Nanobody substitutions against a Legionella GNAT acetyltransferase

E106 is an acidic residue on a helix of the target, a GNAT family acetyltransferase from Legionella. Around it the surface is mixed: T109 and T110 are small and polar, E112 and E6 add negative charge, and F162, I187 and F192 offer greasy patches. GNAT enzymes transfer acetyl groups from acetyl-CoA. The binder is a nanobody, a single antibody domain that usually meets its target through three loops, CDR1 to CDR3. Residues are numbered sequentially along each chain shown. No laboratory binding data enter this account: structures and outcomes alike are computed.

Target sequence: MITLREPSAQDETVFISTMKNSRDIHFPFITAPCTSEEFQAYLSRSRQESEQYYIAWNNNQHIIGVFNISGIIRGSFKSAYLGYYASAECLGKGLMSKTLKLVLKEIFTTLELHRIEANIQPTNTASIQLATKNGFIKEGFSPRYLKINGIWQDHFRFALTFEDWLARQLPSSPPKGEDQTTYPIVIENQTFALRSQKRSL
Starting binder sequence: EVQLQASGGGLVQPGGSLRLSCAASGITRRISSYSWYRQAPGKQREVVATIVPGLGEKYQDSVEGRFTISRDMAKNTVYLQMNSLKPEDTAVYFCNAKTSIGPGLEYWGQGTQVTVSS

Modelled complex:
């Protein structure tokens, strides 16, 4: 069982311990909050209207990973940026991929976004594989895109749209003889019939 | 804390219509789905209709084509339009809201009685 939660003050001790123990898998790509001051700043940012952060927990109350949606802009844009990092304890068990599927559902349904970008350093092979396995498409290259550990780092731009995400939820073949405006959609082992309607702002 | 207030039930003749309303208040987190459930005497509570923001709606087979779930985002209100009512639709109707994050994230409204007299 994977549980997504927003960051809370009660998470501080476990979060900091987990991120300190994960520095080796994070280096050199990200620096996670590792002090009380850094966690409090992270918690404060999580409350902004343009931000939606998730911490993923397993059944033993260990952190699987962190997924941060930032820079949400609505209206005609309906887009945001996705950042993520794993815990060393849960690495290599496919849990980050399972969690990203849940986060994408949040992005495209609960948050009603149209597009999500993941900007990933070219040498971060694990992050690139995670994004591509989950349907992100490489759109470009951004030199000196983001300052990490004092240096402006190059990034590949990966993105996923609602339409492409939705297509990945459909069965490989449409049911024979059914109404073409209704598609079964399986999310979290439940099936939905999508009705034809335009998304609004 | 999220609170749900269901209303709009009543007594109606077969073939008639009712519109149920579920007003949500105390929303501090985005809701991942709204549902209407019903419970007839001596039966288990069953889902009638679900609306998932950004995705669409799902209906129980017995009500598809007759019932419509919808939402008004400005009023934080979910509706169930019930048309062509049958005696077997007689039940207490409940609205439900779920969030997909955190523990214990399901909320229930009080029931509203719908009676279809034959």
């Amino acid at each position: 069982m994977i549980t997504l939660r927003e960051p809370s003050a009660q998470d501080e001790t476990v979060f900091i311990s987990t991120m300190k123990n994960s520095r080796d898998i994070h280096f050199p790509f990200i620096t996670a909050p590792c002090t009380s001051e850094e966690f409090q700043a992270y918690l404060s940012r999580s409350r902004q209207e343009s931000e939606q952060y998730y911490i993923a927990w397993n059944n033993n109350q260990h952190i699987i990973g962190v997924f941060n949606i930032s820079g949400i802009i609505r209206g005609s844009f309906k887009s945001a940026y996705l950042g993520y990092y794993a815990s060393a304890e849960c690495l290599g068990k496919g849990l980050m991929s399972k969690t990203l599927k849940l986060v994408l559902k949040e992005i495209f349904t609960t948050l009603e976004l149209h597009r999500i970008e993941a900007n990933i350093q070219p040498t971060n092979t694990a992050s690139i594989q995670l994004a591509t396995k989950n349907g992100f498409i490489k759109e470009g290259f951004s030199p000196r895109y983001l300052k990490i550990n004092g240096i402006w780092q190059d990034h590949f731009r990966f993105a996923l749209t609602f339409e492409d995400w939705l297509a990945r939820q459909l069965p490989s073949s449409p049911p024979k003889g059914e109404d073409q405006t209704t598609y079964p959609i399986v999310i979290e082992n439940q099936t939905f019939a999508l009705r034809s309607q335009k998304r609004s702002l | 804390e999220v609170q749900l207030q269901a209303s709009g039930g009543g007594l109606v003749q077969p073939g008639g219509s009712l519109r149920l309303s579920c007003a949500a208040s105390g929303i501090t987190r985005r809701i991942s789905s709204y549902s209407w459930y019903r419970q007839a005497p001596g039966k288990q509570r069953e889902v009638v209709a679900t609306i998932v923001p950004g995705l669409g709606e799902k209906y129980q087979d017995s009500v598809e084509g007759r019932f419509t779930i919808s939402r008004d985002m400005a009023k934080n209100t979910v509706y169930l339009q019930m048309n062509s009512l049958k005696p077997e639709d007689t039940a207490v109707y409940f609205c439900n809201a779920k969030t997909s994050i955190g523990p214990g994230l399901e909320y229930w409204g009080q029931g509203t009685q719908v009676t279809v007299s034959s």

The starting binder has no reliable modelled pose, so its contacts cannot be described. Each trial is compared with the baseline, the best design so far.

Trial 1. The substitutions are Y to F at position 59, S to N at position 100 and I to V at position 101. Per the model, the set probably boosts affinity for the target by a wide margin, and it becomes the baseline. Position 59 is in CDR2; the other two are in CDR3. In the new pose, binder N100 hydrogen-bonds to target E106, and V101 rests against L4, R5, Y54 and E106. F59 has no lasting contact. A polar N suits a charged E, but with no earlier pose to compare, the gain cannot be divided among the three.

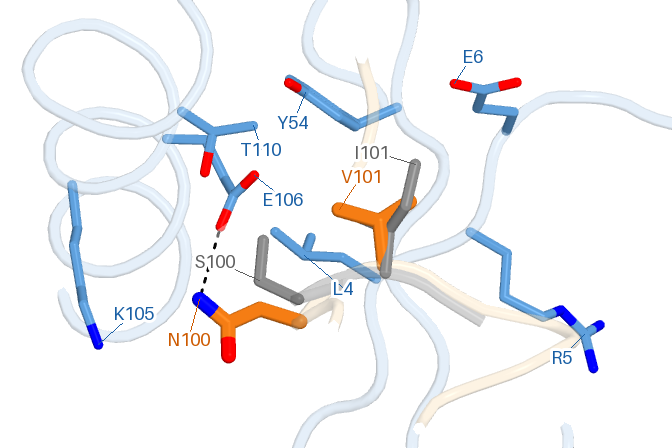
Close-up of S100N and I101V near target residues L4, R5, Y54 and E106, with the old side chains gray, the new ones orange and the target's residues blue. Throughout, dashed lines are the polar contacts of just the one model drawn; the description keeps to bonds found in a majority of the models.

Trial 2. The substitutions are L to D at position 55 and V to I at position 101. Against the baseline, the pair is predicted to leave a much poorer binder, so the baseline stands. In CDR2, L55 had been nestled against target T109, W165 and I187, while V101 in CDR3 touched L4, R5, Y54 and E106. The variant has no dependable pose. A likely reason is that D puts a negative charge where L had greasy neighbors; the part played by V101I is unknown.

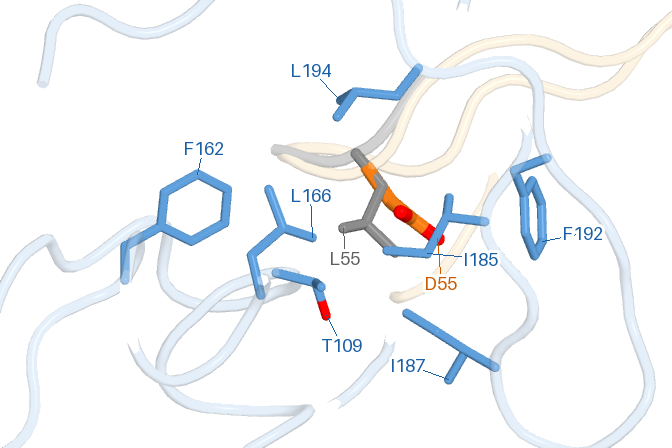
Close-up of L55D near target residues T109, F162 and I187, with the variant laid onto the earlier design's pose.

Trial 3. The substitutions are L to K at position 55 and F to M at position 59, both in CDR2. The double variant's engagement with the target likely fades, and strongly; the baseline is kept. K55 gains a salt bridge with target E106 but gives up L55's packing against T109, W165 and I187, and the whole binder sits differently. Position 59 has no steady contact before or after. The new charge pair apparently does not repay what the changed pose loses.

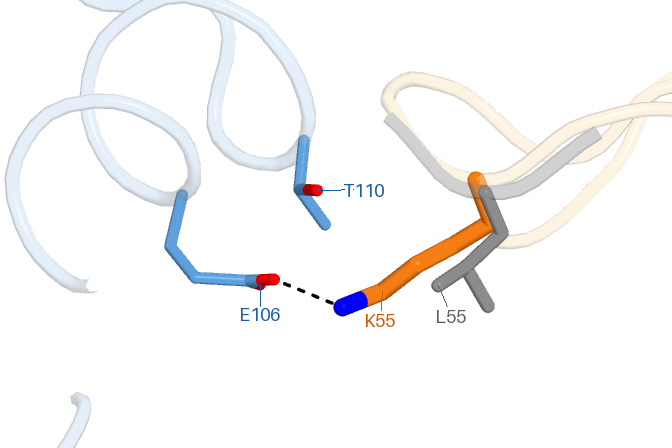
Close-up of L55K near target residues E106 and T110, with the old binder laid onto the new pose.

Trial 4. The substitutions are L to I at position 55 and E to L at position 57, again in CDR2. With the baseline as the point of comparison, the predicted binding outcome is a large loss, and neither is carried forward. Before, L55 filled the greasy spot by T109, W165 and I187, while E57 formed a salt bridge with target R195 and a backbone-to-backbone hydrogen bond with A193. The variant's pose is unreliable. Losing the negative charge facing R195 may matter; whether I55 also hurts is unresolved.

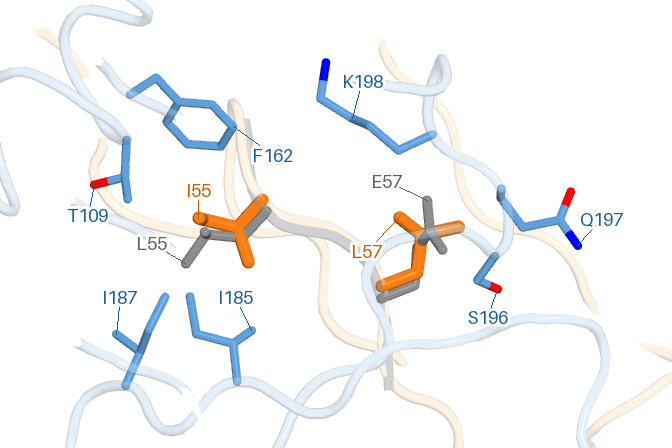
Close-up of L55I and E57L near target residues T109, F162 and I187.

Trial 5. The substitutions are V to I at position 52 and N to S at position 100. Per the model, the pair probably lowers affinity for the target considerably, and the baseline is unchanged. V52, in CDR2, had packed against target T109 and F192; N100, in CDR3, had hydrogen-bonded to E106. Neither contact can be traced in the variant, which lacks a trustworthy pose. S is polar too, but shorter than N, so it may reach E106 less well. The effect of V52I cannot be separated.

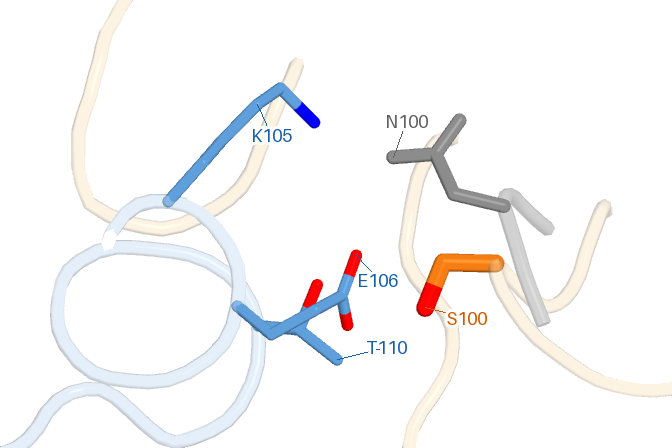
Close-up of N100S near target residues K105, E106 and T110.

Trial 6. The substitutions are E to V at position 57 and F to Y at position 59, in CDR2. Against the baseline, the double variant is predicted to be a poorer binder, and the baseline is retained. E57's salt bridge with target R195 and its backbone bond to A193 disappear; V57 only grazes F192 and A193. Position 59 lacks a steady contact either way. An uncharged V cannot pair with R195, which plausibly accounts for some of the loss.

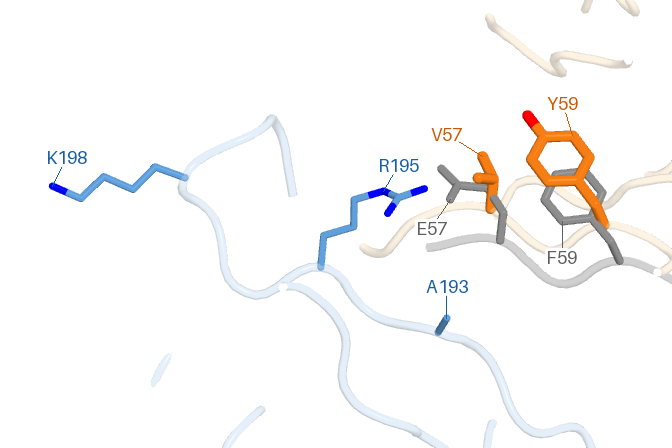
Close-up of E57V and F59Y near target residues A193, R195 and K198.

Trial 7. The substitutions are P to I at position 53, L to Q at position 55 and F to L at position 59, all in CDR2. The triple variant's engagement with the target likely fades by a large amount, leaving the baseline in place. P53 had leaned on target E112, and L55 on T109, W165 and I187; F59 had no lasting contact. No firm pose replaces these. Polar Q probably suits the greasy spot less well than L, but the three changes cannot be untangled.

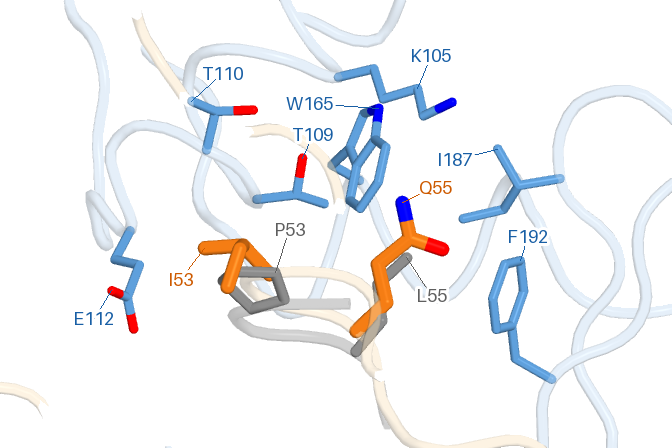
Close-up of P53I and L55Q near target residues T109, E112, W165 and I187, with the variant laid onto the earlier design's pose.

Trial 8. The substitutions are R to F at position 29, in CDR1, and F to L at position 59, in CDR2. The predicted binding outcome, relative to the baseline, is a large loss, so both are dropped. R29 had formed a salt bridge with target E6, whereas F59 had no steady contact. The variant's pose is uncertain. F carries no charge to answer E6, which is a reasonable explanation, though F59L came along with it.

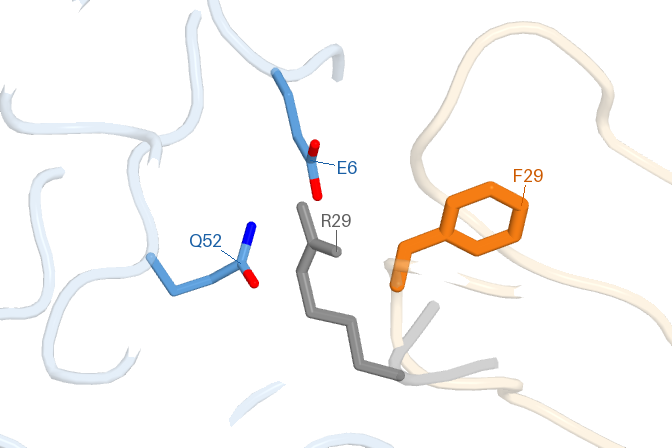
Close-up of R29F near target residues E6 and Q52, with the variant laid onto the earlier design's pose.

Trial 9. The substitutions are S to G at position 32, G to F at position 56 and N to I at position 100. Per the model, together they probably lower affinity for the target sharply, and the baseline holds. S32 in CDR1 had lightly touched target E106 and T110, and G56 in CDR2 had brushed A193. N100 in CDR3 had the hydrogen bond to E106. The model settles on no clear replacement. I100's side chain cannot hydrogen-bond to E106, a likely contributor among the three.

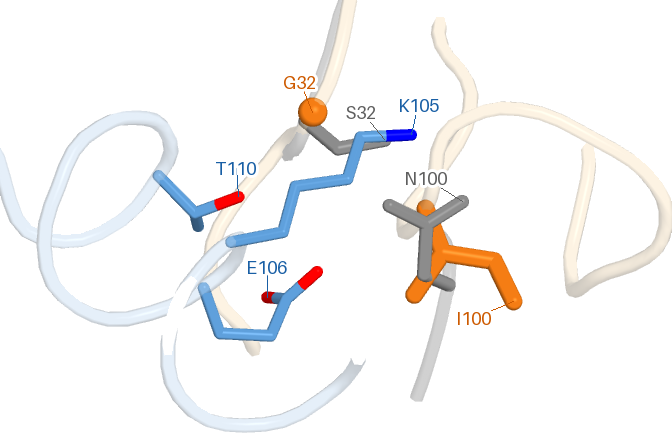
Close-up of S32G and N100I near target residues E106 and T110, with the variant laid onto the earlier design's pose.

Trial 10. The substitutions are R to H at position 29, E to D at position 57 and G to Y at position 102. Against the baseline, the set is predicted to leave a far poorer binder, and it is set aside. In the baseline, R29 pairs with target E6, E57 with R195, and G102 in CDR3 shares a backbone-to-backbone hydrogen bond with L4. None can be confirmed in the variant. D keeps E's charge, so charge alone does not explain the result; bulky Y at 102 may crowd the chain near L4.

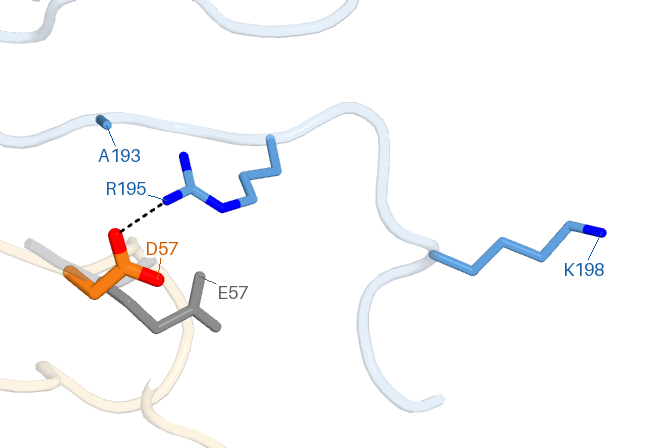
Close-up of E57D near target residues A193, R195 and K198.

Trial 11. The substitutions are I to L at position 31, in CDR1, and G to A at position 54, in CDR2. The double variant's engagement with the target likely intensifies, and it becomes the baseline. L31 grazes target T110 just as I31 did. A54 now packs against F162, where G54 had only light contacts. Nearby, R30 shifts from E6 toward T110 and L111, though it also comes close to the like-charged R74. A's small greasy side chain plausibly helps against F162, but I31L may contribute too.

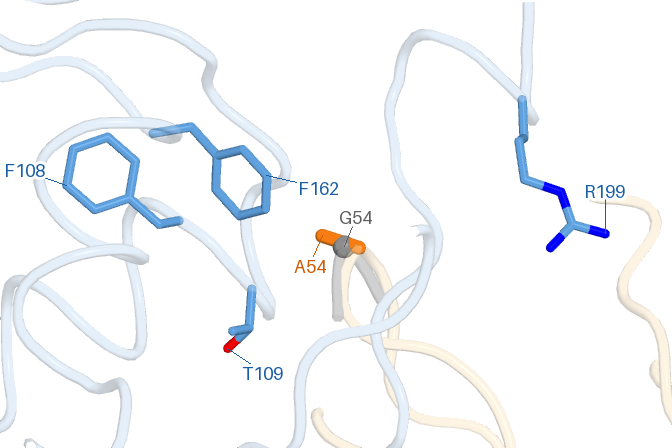
Close-up of G54A near target residues F108, T109, F162 and R199.

Trial 12. The substitutions are S to Y at position 32, T to N at position 50 and L to R at position 55. The predicted binding outcome against the baseline is a large loss; all three are discarded. In the baseline, S32 hydrogen-bonds to target T110, T50 in CDR2 packs on F192, and L55 sits against T109, F162 and I187. The variant shows no dependable pose. R brings charge and bulk to L55's greasy surroundings, a probable but unisolated cause.

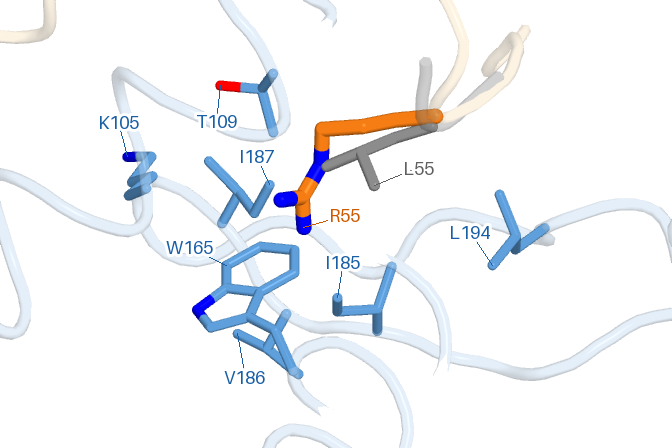
Close-up of L55R near target residues T109, W165 and I187, with the variant laid onto the earlier design's pose.

Trial 13. The substitutions are P to N at position 53 and E to K at position 57, in CDR2. Per the model, the pair probably lowers affinity for the target by a large margin, and the baseline remains. N53 still packs on target E112, as P53 did. E57, which in this baseline only skims F192 and A193, gives way to a K57 without steady contact, and A54 loses its packing on F162. These contact changes look too modest to explain so large a drop fully.

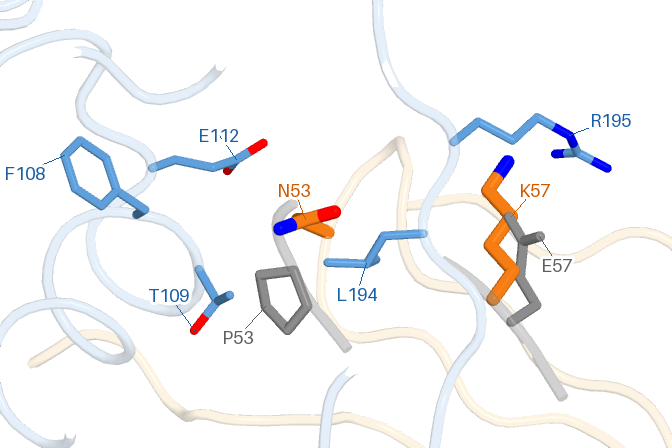
Close-up of P53N and E57K near target residues F108, E112 and R195.

Trial 14. The substitutions are R to E at position 30, in CDR1, and P to G at position 53, in CDR2. Against the baseline, the variant is predicted to be a much poorer binder and goes no further. R30 had a salt bridge with target E112 and packed on T110 and L111; P53 had also packed on E112. The new pose is not reliable. E30 would set negative charge near E112, so repulsion is a likely factor, with P53G's share unknown.

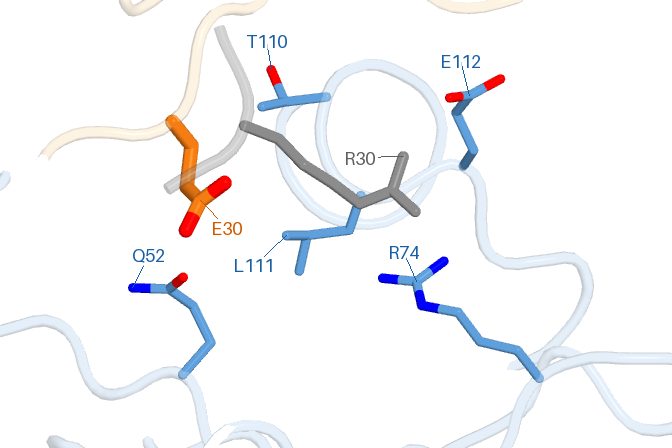
Close-up of R30E near target residues R74, T110, L111 and E112, with the variant laid onto the earlier design's pose.

Trial 15. The substitutions are S to A at position 32, in CDR1, and G to P at position 56, in CDR2. The double variant's engagement with the target likely intensifies, and it takes over as the baseline. A32 loses S32's hydrogen bond to target T110 and merely grazes it, while P56 gains light contact with F192 and A193. V52 regains packing on T109, and L55 trades F162 for F192. The added greasy contact around F192 may outweigh the lost bond; the two substitutions are not separated.

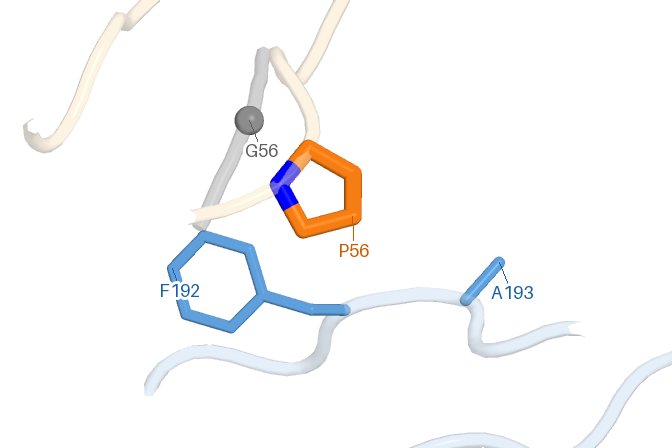
Close-up of G56P near target residues F192 and A193.

Trial 16. The substitutions are R to E at position 30, in CDR1, and N to R at position 100, in CDR3. The predicted binding outcome, set against the baseline, is a large loss, so the baseline stays. R30 had paired with target E112 and packed on T110 and L111; N100 had hydrogen-bonded to E106. The variant has no convincing pose. R100 could in principle attract E106, so the likelier culprit is E30's negative charge near E112, though this is not isolated.

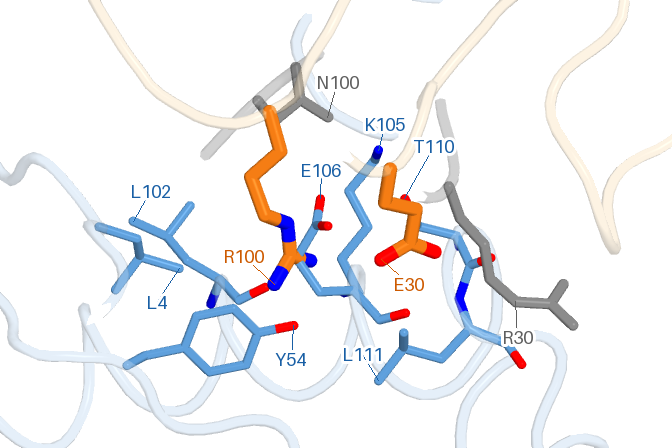
Close-up of R30E and N100R near target residues E106, T110 and L111, with the variant laid onto the earlier design's pose.

The overall best is the design from trial 15, predicted to bind far better than the start. It carries I31L, S32A, G54A, G56P, Y59F, S100N and I101V.

Final binder sequence: EVQLQASGGGLVQPGGSLRLSCAASGITRRLASYSWYRQAPGKQREVVATIVPALPEKFQDSVEGRFTISRDMAKNTVYLQMNSLKPEDTAVYFCNAKTNVGPGLEYWGQGTQVTVSS

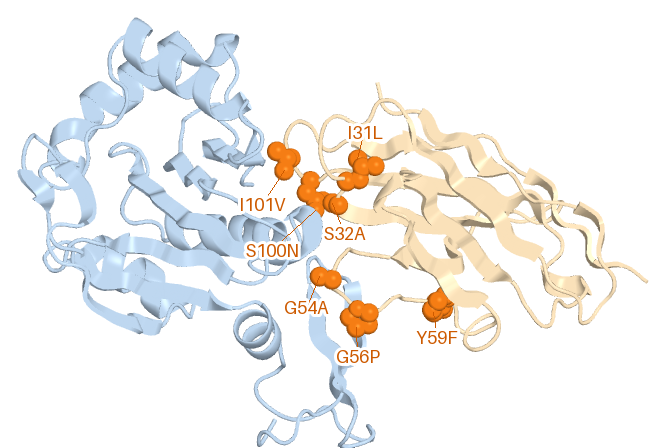
The whole final complex, with the target pale blue, the binder pale orange and the side chains that differ from the start shown as orange spheres.

What this target wants from a binder, as far as the predictions go, is positive charge beside its acidic residues and compact greasy side chains beside its phenylalanines. In CDR1, they favor R29 facing E6 and R30 facing E112, where framework R71 also forms a salt bridge; F or H at 29 and E at 30 appear only in losing sets. In CDR2, L55 is the greasy center, against T109, I187 and F192. Charged or polar replacements there always accompany losses, and so does I, so greasiness alone may not suffice. V52, A54 and P53 support it with packing on F192, F162 and E112. E57 is best left alone, although its contacts become slight in later designs. In CDR3, the predictions favor N100 for its hydrogen bond to E106, V101 against R5 and Y54, and a small G102 beside L4. Position 59 makes no steady contact, so its preference stays open. Most of these lessons come from combined substitutions, so they are best treated as leads to test one at a time.